The target is the tRNA threonylcarbamoyladenosine biosynthesis protein TsaE from Alphaproteobacteria.

Target sequence: MGELIKSIGLSHDGETRALGARLAKVLRPGDCLALRGDLGAGKTSLARGLIQSVMGADVEVPSPTFTLVQRYQPDPAIWPDIGEILHFDLYRLEAPDEVWELGWEELDETISLVEWPDKAGDLLPPMRLDIDITFIGDHRRAHLSAVPRSNWKSRLHDV

Starting binder sequence: NLLNLLKKIMRERGAYRELYRAYLKGSKKDDVEVDKEKMEKHAKKLANEVIKKVDKIEGLTKEEKKELKKEVKKRMKKVEKMIIRKVEARRARR

Folding the sequences together gives this model.
Amino acid sequence: MGELIKSIGLSHDGETRALGARLAKVLRPGDCLALRGDLGAGKTSLARGLIQSVMGADVEVPSPTFTLVQRYQPDPAIWPDIGEILHFDLYRLEAPDEVWELGWEELDETISLVEWPDKAGDLLPPMRLDIDITFIGDHRRAHLSAVPRSNWKSRLHDV
Amino acid sequence: NLLNLLKKIMRERGAYRELYRAYLKGSKKDDVEVDKEKMEKHAKKLANEVIKKVDKIEGLTKEEKKELKKEVKKRMKKVEKMIIRKVEARRARR
Repeated sequence: MGELIKSIGLSHDGETRALGARLAKVLRPGDCLALRGDLGAGKTSLARGLIQSVMGADVEVPSPTFTLVQRYQPDPAIWPDIGEILHFDLYRLEAPDEVWELGWEELDETISLVEWPDKAGDLLPPMRLDIDITFIGDHRRAHLSAVPRSNWKSRLHDV
Repeated sequence: NLLNLLKKIMRERGAYRELYRAYLKGSKKDDVEVDKEKMEKHAKKLANEVIKKVDKIEGLTKEEKKELKKEVKKRMKKVEKMIIRKVEARRARR
């Protein structure tokens, strides 16, 4: 996909959620996170940690398996620069062009978290951050990568 | 309310999906270089179809209709640019 920027060990679910929370601090409108990994790898846990860090711990963040997209608006008095967050789960997507019915045209002005991103095919943004979560024994490891011409490498410095 | 109504009209017309499908047909047959002008023409045609529906909405002021028409054009151009970007990224990877 792109150049590996970081590899982060994840010993338990709490660390996966904490990684999401750290990512929220560097995200800007227009950013797309492509979340890859097998079923149960932690894609939704990362998205939950991210969204709860700006929405509050009491907000439920399930994967949107039926609706394919769920929208979250952090309080702009607290988070004036983050904007709307769109959480996609494309597992049930039947054709890539169906993303246009989910608000895909808003990706350049929102933060998007995309589970099962390969279902979007060529419509996946090229300047995205790819996060691959893999099993290593009883642990998980997140591999963060992006195309070299992106600014993700500098933005992820303290993540 | 007005933006939600516009989103519904755009989705019911399938404007974005139809523009994307026109791109797919064009790129399969020829080098993508020529498709940019064709894409612009298709985007204008689809935008004008949605604009006609906006003109028919009862209960809106002329200024409200004007703003919605601007929004239709803005959204269609944005999607057109997103589709064209994929072509340019593909060429850069050659």

All structures and binding outcomes here were computed, and none has been measured.

Y16->H and R90->K were made in the starting binder, the initial reference, which could not be placed reliably on the target. The variant was predicted to reduce affinity. It had no dependable pose either, so contacts offered no explanation.

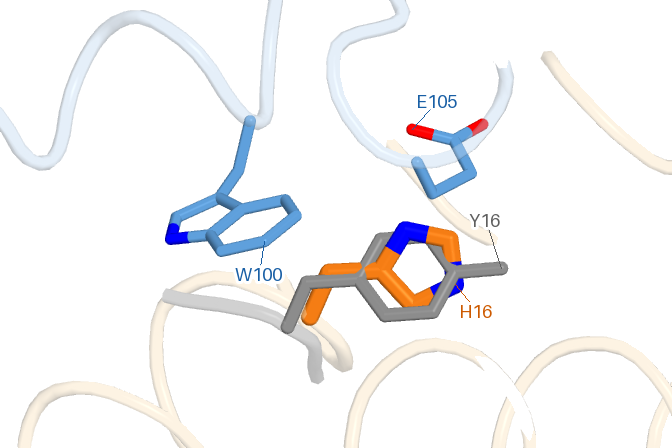
Y16->H near target W100 and E105, with the old side chain gray, the new one orange and target residues blue. Each close-up shows one of several predicted models, with close polar atoms joined by dashes; some don't hold up in repeat predictions, and the text doesn't count them.

R21->K and K86->L were also made in the unplaced starting binder. On this prediction, they would make binding stronger, and the variant became the reference. A defined pose emerged, with K21 forming a salt bridge to target D97 and L86 resting against target L123. Leucine plausibly suited that nonpolar neighbor better than a charged lysine did.

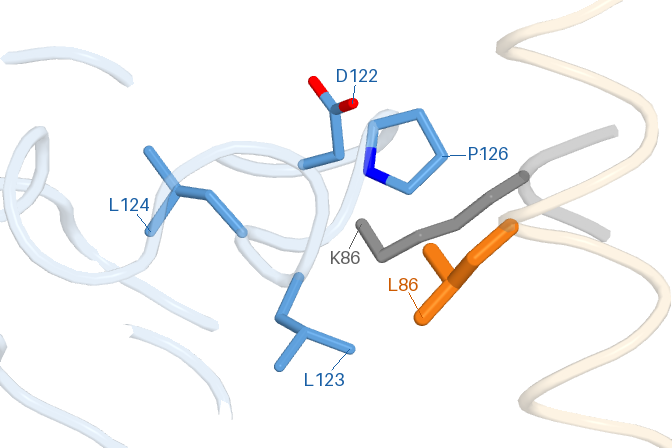
K86->L with target D122, L123, L124 and P126.

R11->K, Y20->F and R90->Y altered three interface residues. R11 had paired with target E105 and E106, Y20 had lain against target D97, W100 and L123, and R90 had paired with target D122. The short version was likely much worse binding. The pose became uncertain, leaving the responsible substitution unidentified.

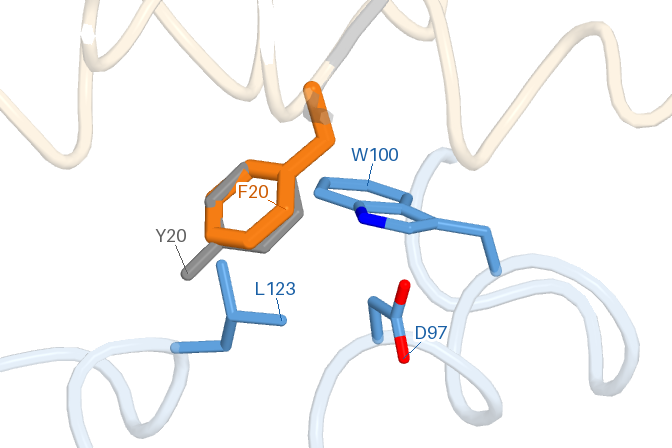
Y20->F with target D97, W100 and L123.

R75->T, V79->F and I83->L all fell in binder helix 4. R75 had no lasting contact, V79 touched target W100 and E105, and I83 touched W100. Together they likely disfavored complex formation. F79 and L83 kept the same partners, so their shapes may have fitted less well, and binder R93 came near the like-charged target R128.

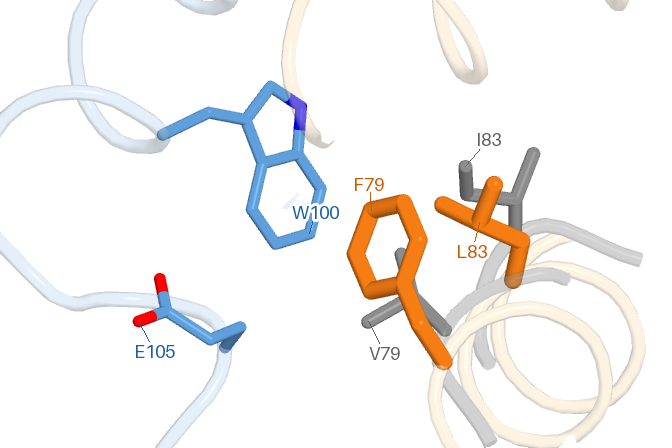
V79->F and I83->L with target W100 and E105.

Y16->A, D55->E and R93->N came next. Y16, in binder helix 2, had leaned on target W100 and E105, D55 had no stable partner, and R93 only grazed target D122. The variant was kept as the reference, being predicted to bind better. A16 retained both neighbors, while E55 and N93 made no lasting contact. Binder K7 switched from target E106 to E109, R75 also paired with E109, and M82 reached target L107. The smaller residue at 16 may have let the helices settle differently.

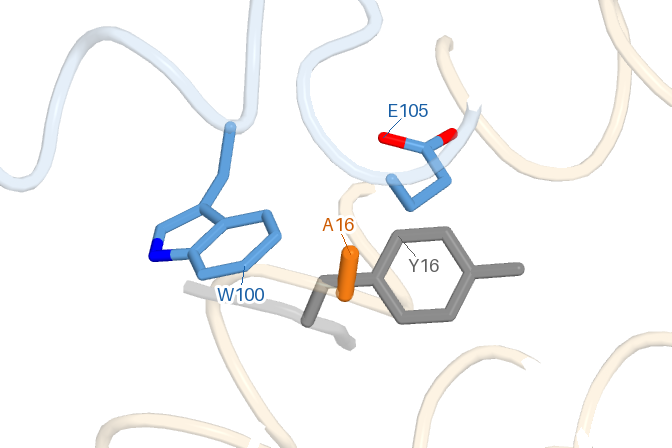
Y16->A with target W100 and E105.

A15->V, A16->Y and K45->E included a return to tyrosine at 16. Of the old residues, only A16 touched the target, at W100 and E105. Predicted binding was on par with the reference, which stayed. Y16 met the same partners, and V15 and E45 met none. Tyrosine could apparently be accommodated, which argued against crediting the previous gain to alanine alone.

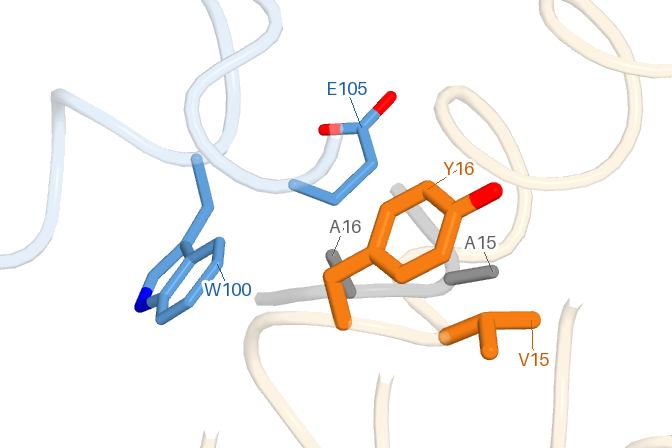
A16->Y and A15->V with target W100 and E105.

A16->Y was then combined with V79->I and R85->K. A16 had touched target W100 and E105, V79 had touched E105, and R85 had paired with target D108. The combination was predicted to reduce affinity greatly. Y16 and I79 kept their neighbors, but K85 lost the salt bridge. Since tyrosine had just been tolerated, suspicion fell on the helix 4 substitutions or their combination with it.

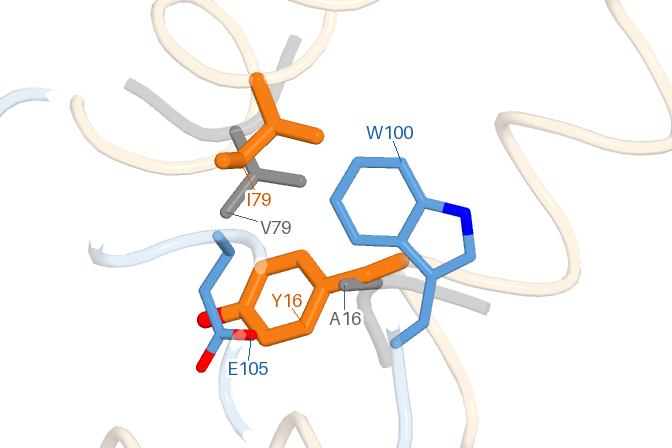
A16->Y and V79->I with target W100 and E105.

R11->H and L86->A shortened two side chains. R11, in binder helix 1, had paired with target E106 and touched G103 despite lying near the positive target R71, while L86 sat against target W100 and L123. On this prediction, binding would be far weaker. H11 touched only target E101, and A86 only target D122. Losing a salt bridge and hydrophobic packing together probably explained the drop.

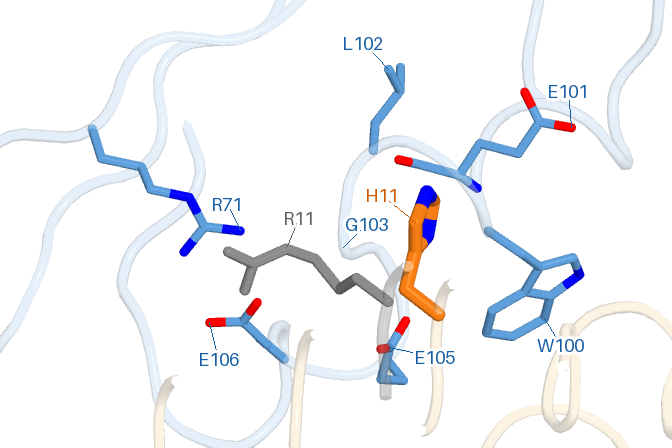
R11->H with target R71, W100, E101, L102, G103, E105 and E106.

Y20->K and M82->Y replaced residues flanking target W100. Y20 had also touched target D97 and L123, and M82 target E105 and L107. In short, binding was likely worse. K20 paired with target D97 and D122 but left W100, and Y82 hydrogen-bonded to target W104 and the L123 backbone. The pose shifted and binder K7 lost target E109, suggesting that the new polar contacts did not repay the disrupted fit.

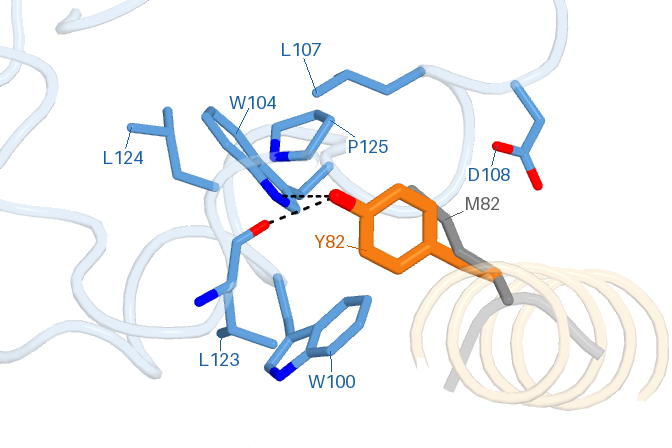
M82->Y with target W100, W104, L107, D108, L123, L124 and P125.

R11->M, M82->Y and N93->D were tried together. R11 had paired with target E106, M82 had touched target W100, E105 and L107, and N93 had been free. The set likely disfavored complex formation strongly. Y82 made the same hydrogen bonds as before and D93 paired with target R149, but M11 merely touched target E101. Every replacement of R11 had now accompanied a large decline, hinting that arginine's reach and charge mattered.

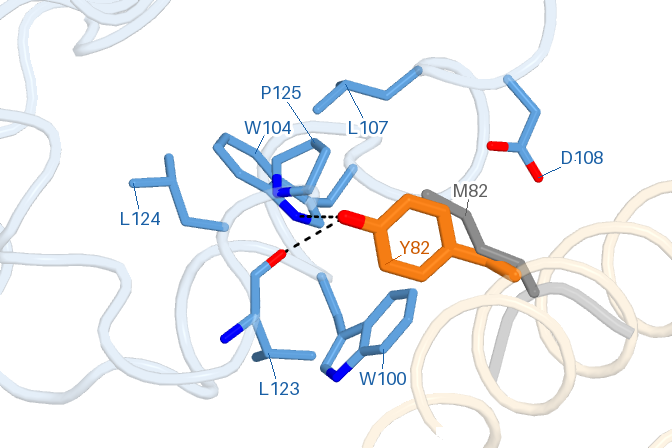
M82->Y with target W100, W104, L107, D108, L123, L124 and P125.

R17->K and R85->H changed two arginines. R17 had paired with target D97 and E101 and lain against W100, and R85 had paired with target D108. The prediction showed neither gain nor loss, and the reference stayed. K17 kept W100 and E101, while H85 only brushed target P126. Binder K78 took over the salt bridge to D108, possibly compensating.

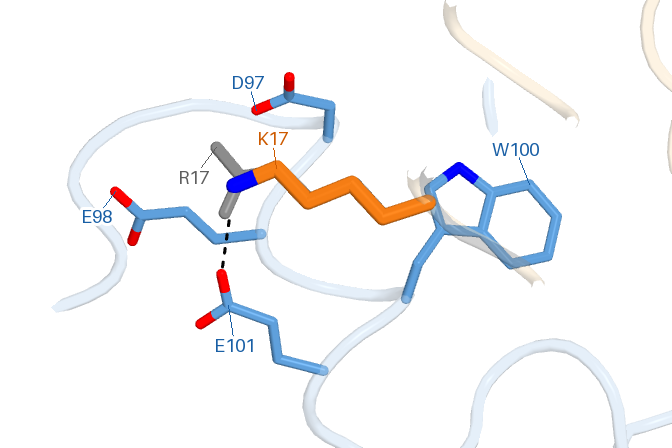
R17->K with target D97, E98, W100 and E101.

A16->E, R17->K and R75->T followed. A16 had touched target W100 and E105, R17 had bridged target D97 and E101, and R75 had paired with target E109. Predicted binding was worse than that of the reference. The pose shifted, E16 left E105, K17 kept only E101 as a salt-bridge partner, and both T75 and binder K7 lacked the link to E109. Adding an acid and removing a base probably suited this acidic surface poorly.

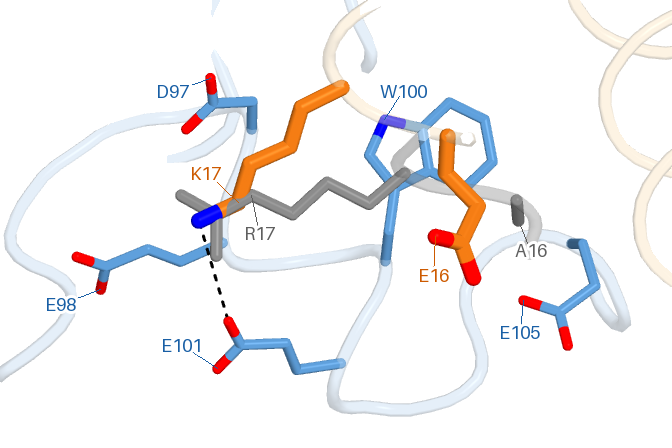
R17->K and A16->E with target D97, E98, W100, E101 and E105.

A16->L and R17->Q changed adjacent residues that both touched target W100, with R17 also bridging target D97 and E101. The pair was predicted to lower affinity sharply. No reliable pose remained. Because bulk at 16 and lysine at 17 had each been tolerated once, the lost charge was a plausible cause, though leucine could not be excluded.

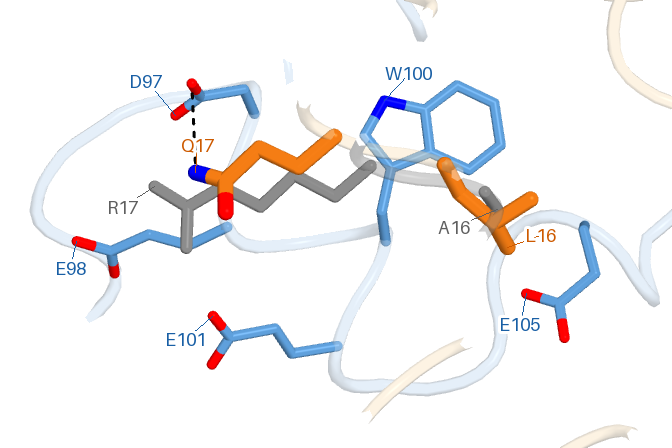
R17->Q and A16->L with target D97, E98, W100, E101 and E105.

R75->M, R85->Q and R90->Y removed helix 4 arginines that paired with target E109, D108 and D122, respectively. On this prediction, they would weaken binding. M75 and Q85 found no regular partners, while Y90 hydrogen-bonded to D122. Stripping this much positive charge likely reduced attraction to the target.

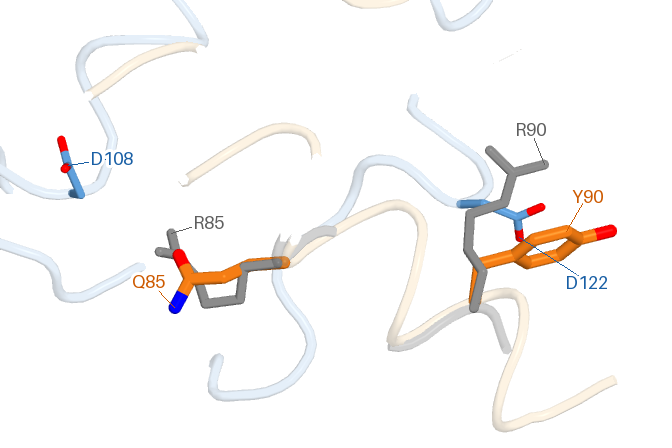
R90->Y and R85->Q with target D108 and D122.

K21->R, G59->K and N93->R restored two starting residues and altered a binder loop. K21 had only skimmed target D97, and G59 and N93 had no consistent contacts. In brief, binding was likely better, and the variant became the reference. R21 paired with target D97 and R93 with target D122, while K59 stayed free. Either the salt bridges or the greater overall positive charge could have helped.

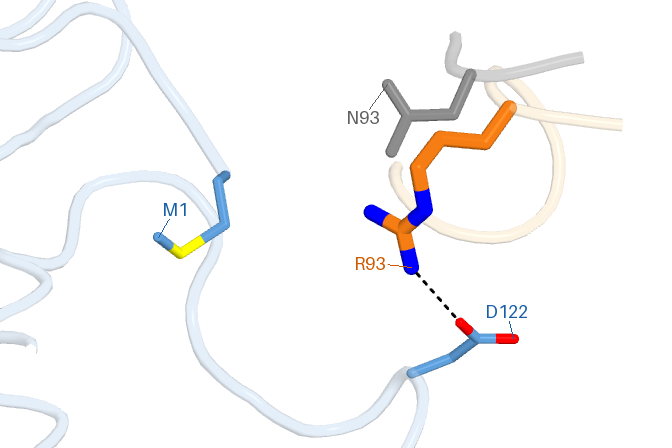
N93->R with target M1 and D122.

E67->K and R90->A both lay in helix 4. E67 had no stable contact, and R90 had paired with target D122. They likely favored complex formation and were carried into the reference. K67 remained free, and A90 touched D122 without a salt bridge. Contacts did not explain the gain, although binder R93 still paired with D122, perhaps making R90 redundant.

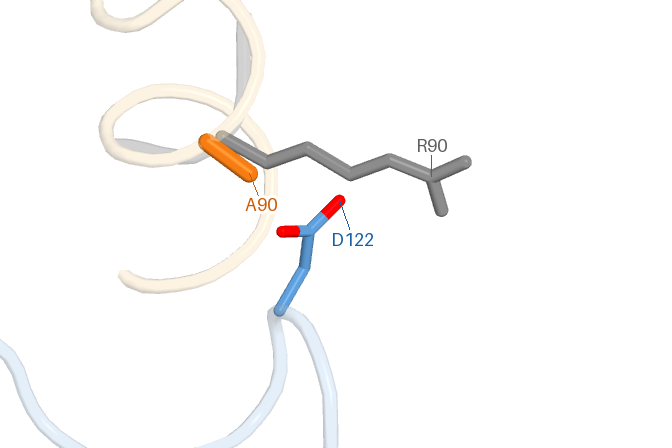
R90->A with target D122.

A16->G, L86->I and A90->R came next. A16 had rested on target W100 and E105, L86 on target W100 and L123, and A90 on target D122. The variant was dropped, with far worse predicted binding. R90 regained its salt bridge, but G16 scarcely reached its neighbors and I86 lost W100. Thinner packing around that tryptophan was a likely cause, and glycine may also have loosened helix 2.

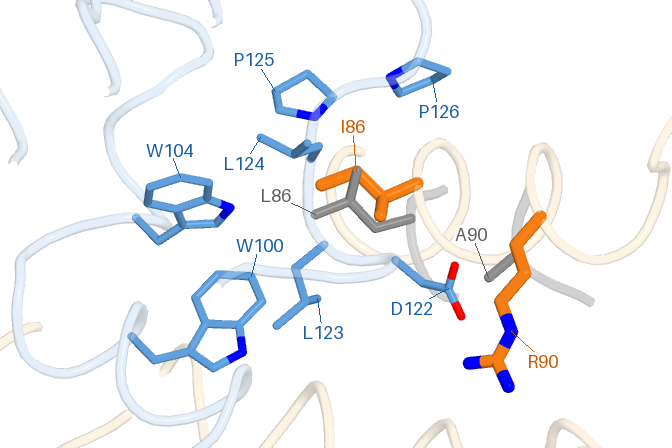
L86->I and A90->R with target W100, W104, D122, L123, L124, P125 and P126.

The best design was the E67->K, R90->A variant, which also carried Y16->A, D55->E, G59->K and K86->L from earlier references. It had a confidently modelled interface and far better predicted binding than the start.

Final binder sequence: NLLNLLKKIMRERGAARELYRAYLKGSKKDDVEVDKEKMEKHAKKLANEVIKKVEKIEKLTKEEKKKLKKEVKKRMKKVEKMIIRLVEAARARR

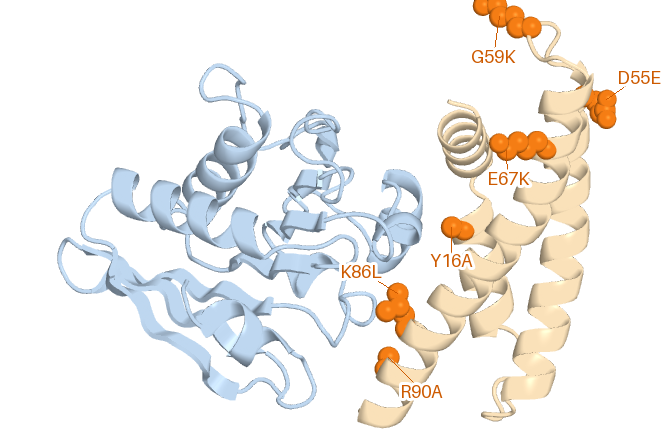
The final complex, with the target pale blue, the binder pale orange and side chains that differ from the start as orange spheres.

The predictions favored a binder that covered target W100 and L123 with nonpolar side chains and met the surrounding acids with positive ones. Binder Y20 and L86 touched both residues, A16 and I83 added packing on W100, and V79 and M82 lay against target E105, with M82 also reaching L107. Around them, binder R17 paired with target D97 and E101, R21 with D97, R11 with E106, K7 and R75 with E109, R85 with D108, and R93 with D122.

Substitutions always came in groups, so preferences at single positions remained inferences. The predictions favored keeping arginine at binder positions 11 and 75, a positive side chain at 17, tyrosine at 20, valine at 79, methionine at 82 and leucine at 86. Alanine sufficed at 16 and, with R93 present, at 90. They disfavored variants with glycine, glutamate or leucine at 16, those that removed several positive charges, and those that traded the fit around target W100 for extra polar contacts.